Interviewer: How does a binder grip a largely helical surface where acidic side chains lie among greasy ones? That is the problem posed by the XRE-family plasmid maintenance system antidote protein from the Chlorobium/Pelodictyon group.

The target sequence is: MKSAYKTREDIAVARELVSCPGVTLAEHLEFTGITLAELADRMGRPEQSINDIIQGSAQLTPETALQLERVVGIPADFWMNLDRNYRLRIAEINEAEERLAEAERANSCSNKVLLQ

The starting 93-residue minibinder is: SFLLEDKDGNMLILRKIKVKNKNGEEEIYIKVINIKGEDLNEPFEATLPAGGVSEYASKIPPEFLEVIKEKVDELVKNDEEPSKKINLDLAAQ

Predicted starting complex, target first:
Amino acid sequence: MKSAYKTREDIAVARELVSCPGVTLAEHLEFTGITLAELADRMGRPEQSINDIIQGSAQLTPETALQLERVVGIPADFWMNLDRNYRLRIAEINEAEERLAEAERANSCSNKVLLQ
Amino acid sequence: SFLLEDKDGNMLILRKIKVKNKNGEEEIYIKVINIKGEDLNEPFEATLPAGGVSEYASKIPPEFLEVIKEKVDELVKNDEEPSKKINLDLAAQ
């Protein structure tokens, strides 16, 4: 796989650009005027449970996606696919960071090859 | 952020993301997310450099392209912006 992540700055920028599904949920709530308390009440869940999703500390489950579909009107498949894409992107970034760390270690070793 | 909605009920979110590089300079990216439309089984999601919208135009539904270019310019020039909902009338000139 060809990676555009050639430097640690590339990795840092990529991490800034990913966002969990909760960011999109929070934006939709803002555009529609639905409060966190209102959403939690309609979903039958504590406000903290919803806040954890928005902050990205809780995984978005199929049960939650179905509840969001019922209350917000956006299909459950959308939420699940958005979460899958987010998780894949994070995994790609982590893999690129590991490859950079491995390359940096190998390069340090090869710099001592000259002169015998 | 902007919410764009066309006459067919398609909806996109435009989100500005500021990232500081190593030199302390701000770089601006625009995330485009399709949140409502006929084909939501595959969510459209693209992250664009603010100056590169036309380079990625094939990923954006054509009816949104001109409005997105205009709103990207507005997003880049303004540091203070409330979230706005925009209804598109693509026949207006």
């Amino acid at each position: 796989m060809k990676s555009a992540y050639k430097t640690r700055e590339d990795i840092a920028v990529a991490r800034e650009l990913v966002s969990c599904p909760g960011v999109t949920l929070a934006e939709h709530l803002e555009f529609t005027g639905i409060t966190l308390a209102e959403l939690a009440d309609r979903m039958g869940r504590p406000e903290q449970s919803i806040n954890d999703i928005i902050q990205g500390s809780a995984q978005l489950t199929p049960e939650t996606a179905l509840q969001l579909e019922r209350v917000v009107g956006i299909p459950a498949d959308f939420w699940m696919n958005l979460d899958r894409n987010y998780r894949l992107r994070i995994a790609e970034i982590n893999e690129a960071e590991e490859r950079l760390a491995e390359a940096e270690r190998a390069n340090s070793c090869s710099n001592k090859v000259l002169l015998q | 952020s902007f919410l764009l909605e066309d006459k067919d009920g398609n909806m996109l979110i435009l989100r500005k993301i500021k990232v500081k590089n190593k030199n302390g300079e701000e770089e601006i990216y625009i995330k485009v997310i399709n949140i409502k439309g006929e084909d939501l089984n595959e969510p459209f999601e693209a992250t664009l450099p603010a100056g590169g919208v036309s380079e990625y135009a094939s990923k954006i539904p054509p009816e949104f392209l001109e409005v997105i270019k205009e709103k990207v310019d507005e997003l880049v020039k303004n540091d203070e912006e409330p979230s706005k909902k925009i209804n598109l009338d693509l026949a207006a000139q």

Designer: It has to cover hydrophobic groups while leaving charges with partners or water. The starting binder uses strands and loops: its Leu3 and Ile13 meet target Phe31, its Arg15 pairs with target Glu27, and its Ile35 rests on target Phe78. All structures and binding outcomes here are predicted, not measured. Each variant is built on the baseline, the best design so far, and replaces it only by outperforming it.

Interviewer: Which way does predicted binding move with I33Y+E42Y+S83E?

Designer: Sharply downward, with no reliable pose. Binder Ser83 hydrogen-bonds to target Glu30, so a glutamate there might be repelled, but the two new tyrosines could also be responsible.

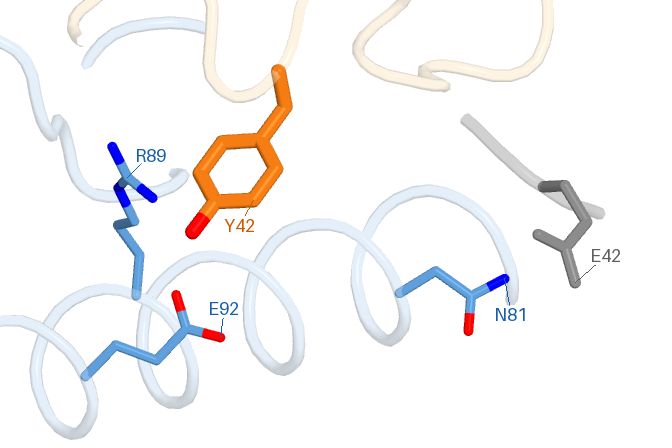
E42Y, overlaid on the earlier pose, with the old side chain gray, the new one orange, and target Asn81, Arg89 and Glu92 blue. The close-ups each come from a single predicted structure, whose polar contacts are dashed; the text counts only contacts that most of the models share.

Interviewer: Does I35M outperform the baseline?

Designer: Yes, it is predicted to, and it becomes the baseline. In this binder loop, isoleucine contacts target Phe78, while methionine also reaches target His28 and Ile74. Its longer, flexible chain probably fits that patch better, outweighing some contacts lost elsewhere.

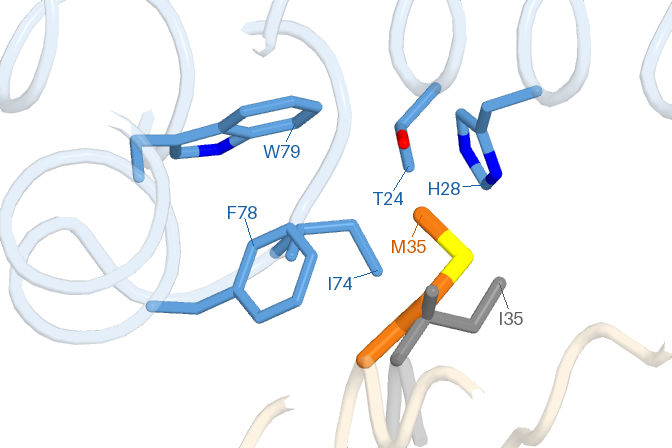
I35M among target Thr24, His28, Ile74, Phe78 and Trp79.

Interviewer: Is modelled binding gained or reduced with K22H+K36E?

Designer: Reduced. Both new loop residues make backbone hydrogen bonds, His22 to target Glu9 and Glu36 to target Asn81. But binder Lys36's packing against target Ile74 and Pro75 disappears as the pose shifts, suggesting that lysine's hydrocarbon stem is useful here.

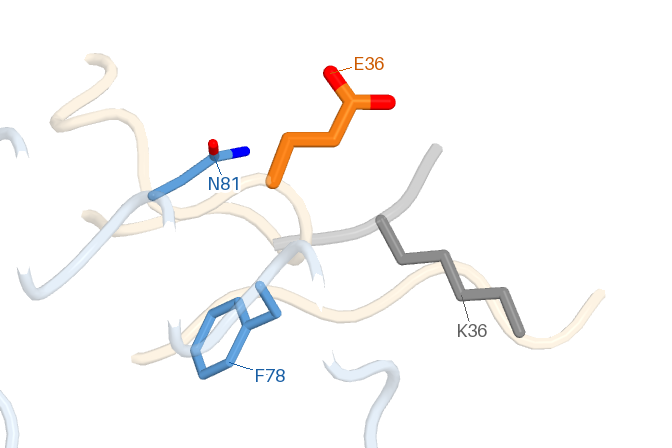
K36E near target Phe78 and Asn81, with the old binder overlaid on the new pose.

Interviewer: What direction does the prediction take for R15L+I33M+N34L?

Designer: Steeply downward, without a dependable pose. On the binder's second strand, Arg15 hydrogen-bonds to target Ser19 and Thr24 and forms a salt bridge with Glu27. Leucine's side chain can do neither, a plausible cause, though the other substitutions may contribute.

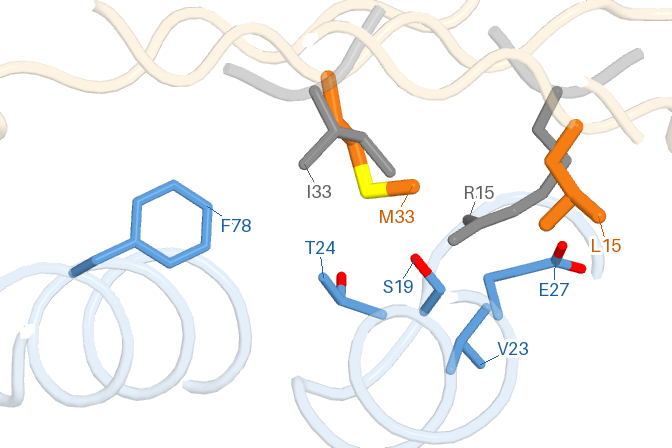
R15L+I33M with target Ser19, Val23, Thr24, Glu27 and Phe78.

Interviewer: Is it fair to say R15Y+E45L beats the baseline?

Designer: No, it is predicted to underperform. Binder Tyr15 keeps a hydrogen bond to target Thr24 but has no charge for Glu27. Binder Leu45 also drops the contact that glutamate makes with target Leu82. Either loss could matter.

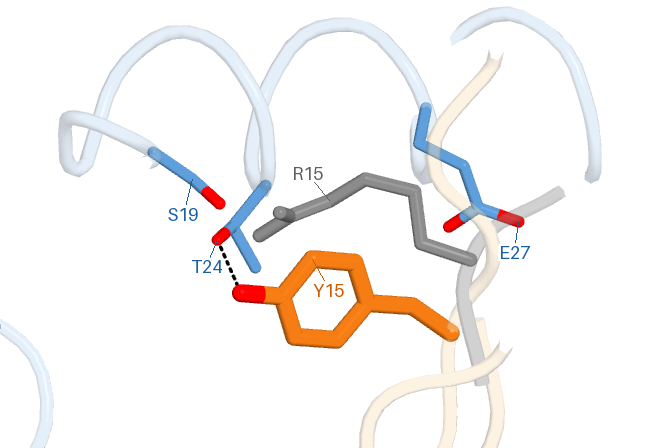
R15Y beside target Ser19, Thr24 and Glu27, with the old binder superimposed on the new pose.

Interviewer: Does F2L+L3D+K22H gain or lose predicted binding?

Designer: It loses heavily. Binder His22 hydrogen-bonds to target Glu9, but on the binder's first strand, Asp3 gives up leucine's contact with target Phe31. A carboxylate probably suits this aromatic, acid-flanked spot poorly, although its effect is not isolated.

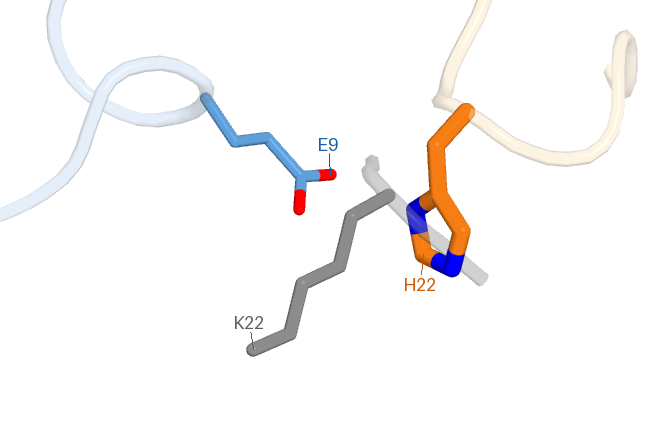
K22H next to target Glu9.

Interviewer: Where does L3I+E45P take computed binding?

Designer: Far downward, with no trustworthy placement. The replaced binder residues contact target Phe31 and Leu82, respectively. Isoleucine branches closer to the backbone than leucine, and proline constrains a loop, so either might spoil the fit.

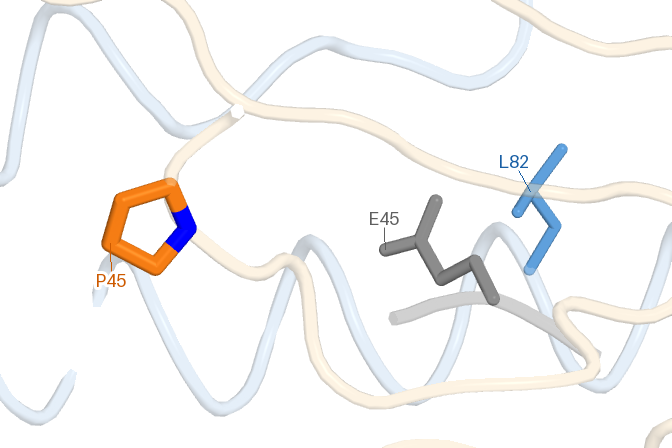
E45P near target Leu82, with the variant placed on the earlier pose.

Interviewer: Does K18R+K36F+F44A do better than the baseline?

Designer: No, its predicted binding is worse. Alanine cannot replace binder Phe44's ring against target Asp77, Phe78 and Asn81. Binder position 36 trades its packing for a backbone hydrogen bond, while position 18 stays peripheral. Lost loop packing is a likely explanation.

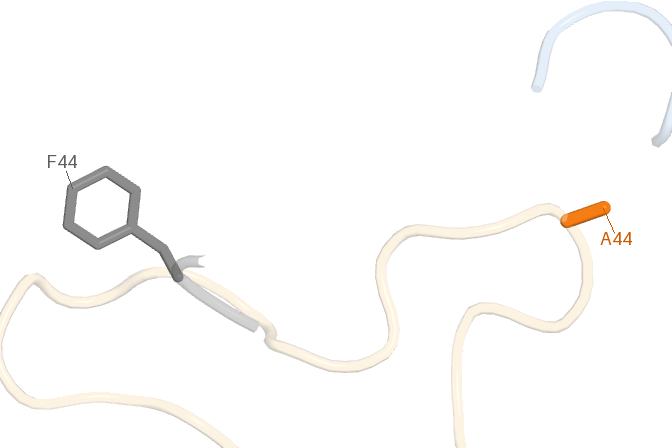
F44A, with the old binder overlaid on the new pose and no target residue close enough to draw.

Interviewer: Is expected binding gained or reduced with R15K?

Designer: Greatly reduced. Binder Lys15 retains the salt bridge to target Glu27 but loses the hydrogen bonds to Ser19 and Thr24, and the pose shifts. This lone substitution suggests that charge is insufficient: arginine's broad guanidinium group can engage several partners that lysine's compact amine does not span.

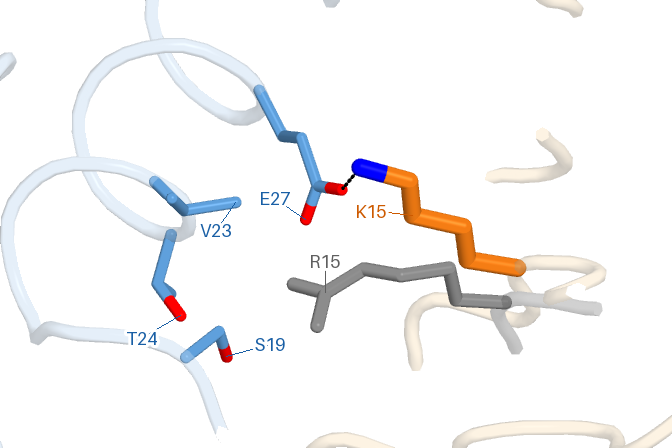
R15K with target Ser19, Val23, Thr24 and Glu27.

Interviewer: Which direction is predicted for L3Y?

Designer: Downward. Binder Tyr3 hydrogen-bonds to target Glu27 instead of lying against Phe31, and binder Ile13 and Arg15 lose packing against that glutamate. The new polar bond apparently fails to repay what it displaces.

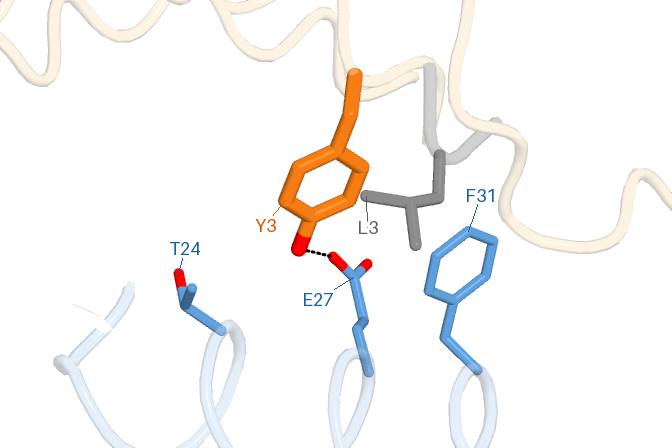
L3Y beside target Thr24, Glu27 and Phe31.

Interviewer: Would M35R+F44T+K84V outperform the baseline?

Designer: No, it is expected to underperform. Binder Arg35 gains a salt bridge to target Asp77, but Thr44 keeps none of phenylalanine's contacts, and Val84 makes no lasting contact. Binder Leu3 also leaves target Phe31, so the new charge pair seems insufficient compensation.

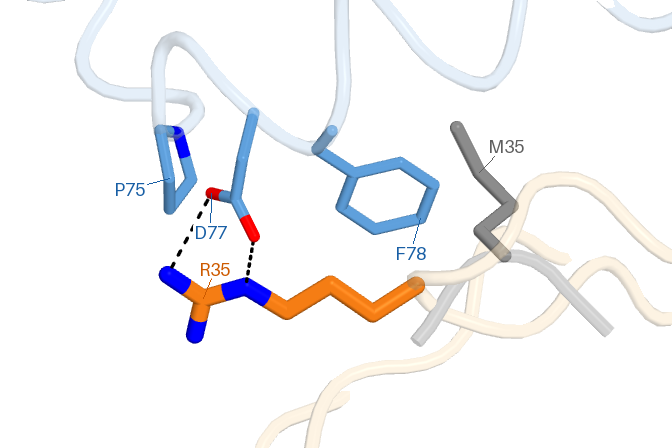
M35R near target Pro75, Asp77 and Phe78, with the old binder set on the new pose.

Interviewer: Is modelled binding gained or reduced with R15M+Y29D?

Designer: Much reduced, and the binder sits differently. Its Met15 touches target Thr24 and Glu27 without arginine's polar bonds, while Asp29 on its third strand loses tyrosine's contact with target Leu17. Both changes plausibly hurt.

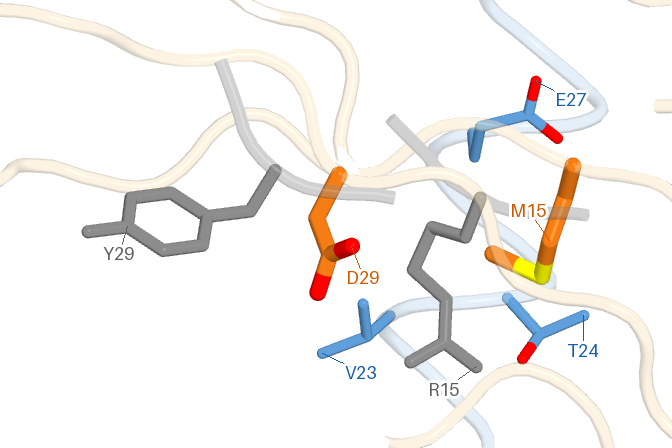
R15M+Y29D with target Val23, Thr24 and Glu27, the old binder overlaid on the new pose.

Interviewer: Which way does F44I+S83H move predicted binding?

Designer: Upward, and both substitutions join the baseline. Binder Ile44 keeps target Phe78 and Asn81 while exchanging Asp77 for Leu82, perhaps a better hydrophobic match. On the binder's fourth strand, His83 settles against target Glu30, which the baseline's serine only grazes. Neither can take sole credit.

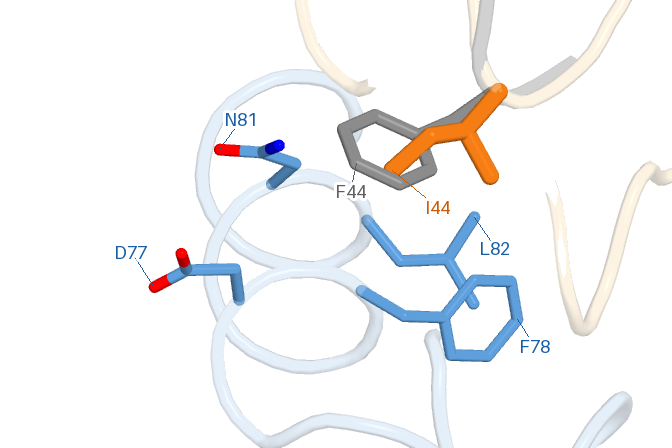
F44I among target Asp77, Phe78, Asn81 and Leu82.

Interviewer: Does R15L+I44Y surpass that baseline?

Designer: No, it is predicted to fall far short, with no convincing pose. Leucine again removes binder Arg15's polar network, and tyrosine may fit poorly where binder Ile44 meets target Phe78 and Leu82.

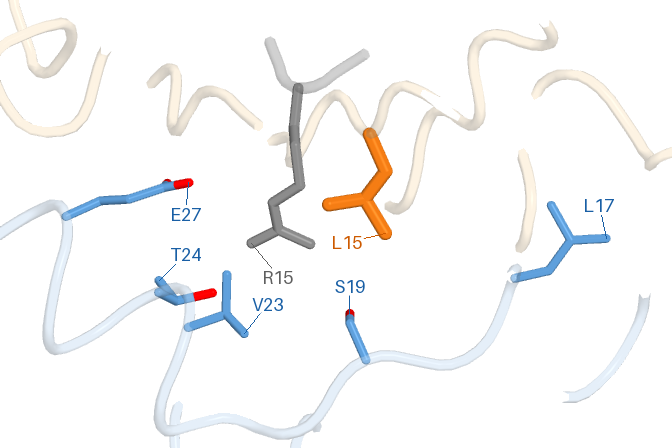
R15L with target Leu17, Ser19, Val23, Thr24 and Glu27.

Interviewer: Does K85F bring a gain or a reduction?

Designer: A large predicted reduction, and the pose becomes uncertain. Binder Lys85, on the fourth strand, only brushes target Phe31, so its contacts do not explain the result.

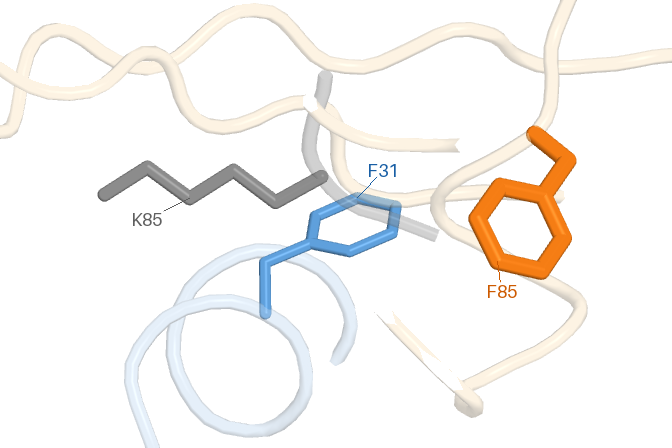
K85F near target Phe31, with the variant superimposed on the earlier pose.

Interviewer: What direction does computed binding take with I68V+K84E+N87D?

Designer: Upward, and all three carry forward. None makes substantial target contact before or after, so the effect is presumably indirect. As the pose shifts, binder Met11 reaches target Ile74 and Phe78, and binder Ser1 nestles against target Glu27. Meanwhile, binder Met35 releases target His28 and Ile74.

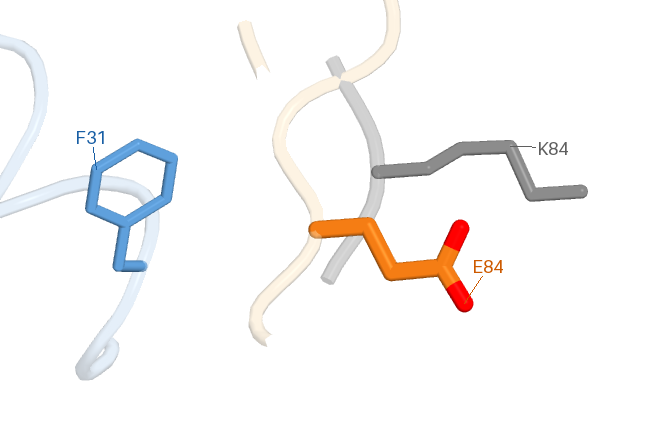
K84E beside target Phe31.

Interviewer: Is D8E+K18I+G52E an improvement on that baseline?

Designer: No, it is predicted to underperform. Binder loop positions 8 and 52 stay off the interface, and position 18 still only skims target Glu16. Binder Met11 loses target Phe78 in a shifted pose, but the substituted residues' contacts offer no explanation.

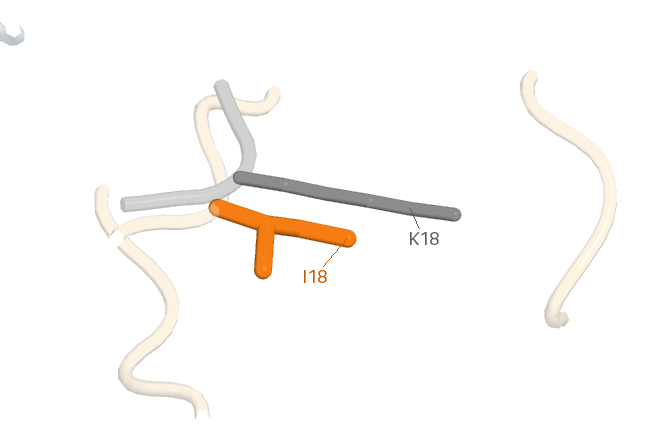
K18I, with no target residue near enough to show.

Interviewer: Is predicted binding gained or reduced with S1G+K71L+E74Y?

Designer: Severely reduced. Binder Ser1 hydrogen-bonds to target Glu27 and lies against Phe31, whereas glycine merely grazes that ring. The other substitutions sit in the binder's second helix without steady target contacts, though they could act indirectly.

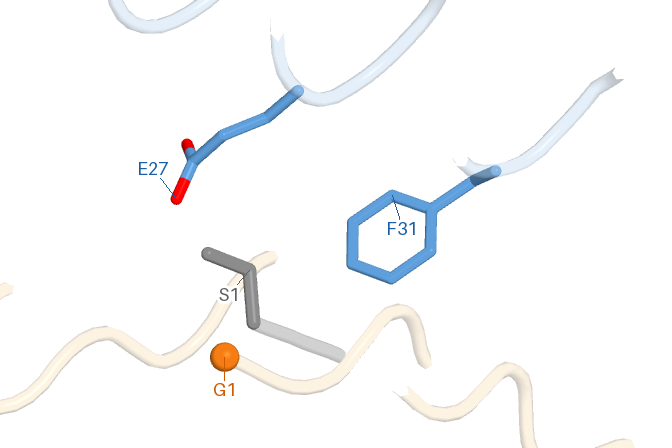
S1G with target Glu27 and Phe31.

Interviewer: And which way does the prediction go for S1G+P62S+D89E?

Designer: Downward. Binder Gly1 again lacks the bond to target Glu27, while binder positions 62 and 89 remain off the interface. The repeated decline suggests serine is useful, but its differing size implies the accompanying substitutions matter too.

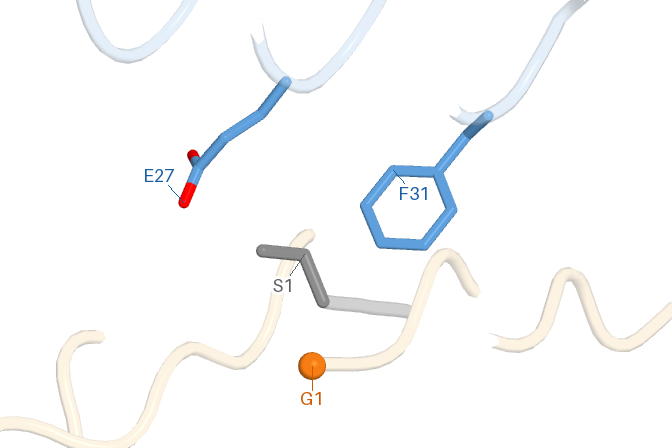
S1G in this variant, beside target Glu27 and Phe31.

Interviewer: Which design comes out best overall?

Designer: The one carrying I35M+F44I+I68V+S83H+K84E+N87D, which has a confidently modelled interface and is predicted to bind far better than the start.

Its sequence is: SFLLEDKDGNMLILRKIKVKNKNGEEEIYIKVINMKGEDLNEPIEATLPAGGVSEYASKIPPEFLEVVKEKVDELVKNDEEPHEKIDLDLAAQ

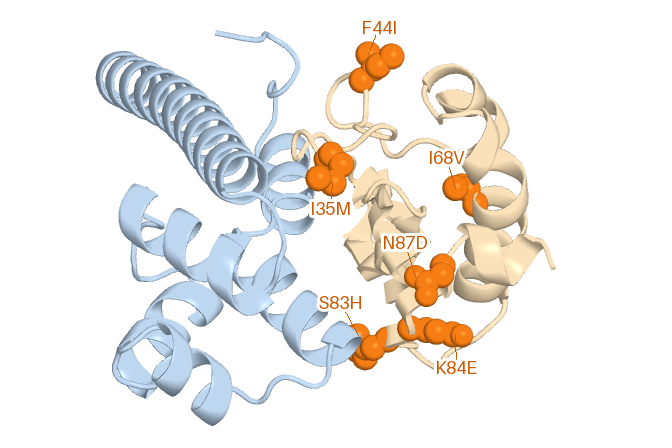
The final complex, with the target pale blue, the binder pale orange, and side chains that differ from the start as orange spheres.

Interviewer: What does this target want from a binder?

Designer: The predictions favor arginine at binder position 15, pairing with target Glu27 and hydrogen-bonding to Thr24. Every variant replacing it fares worse, even with lysine. Nearby, they favor binder Leu3 against target Phe31 and probably a small hydrogen-bonding residue, serine, at binder position 1.

They also favor nonpolar coverage of target Ile74, Pro75 and Phe78, finally supplied by binder Met11, Ile33 and Met35. Binder Tyr29 covers target Leu17, and binder His83 meets target Glu30 and Phe31. Isoleucine at binder position 44 is less certain, since it is never changed alone and is not among the final contacts.

The predictions discourage trading hydrophobic packing for an isolated polar bond, placing acids against target Phe31 or Leu17, and assuming that a peripheral residue such as binder Lys85 is free to change.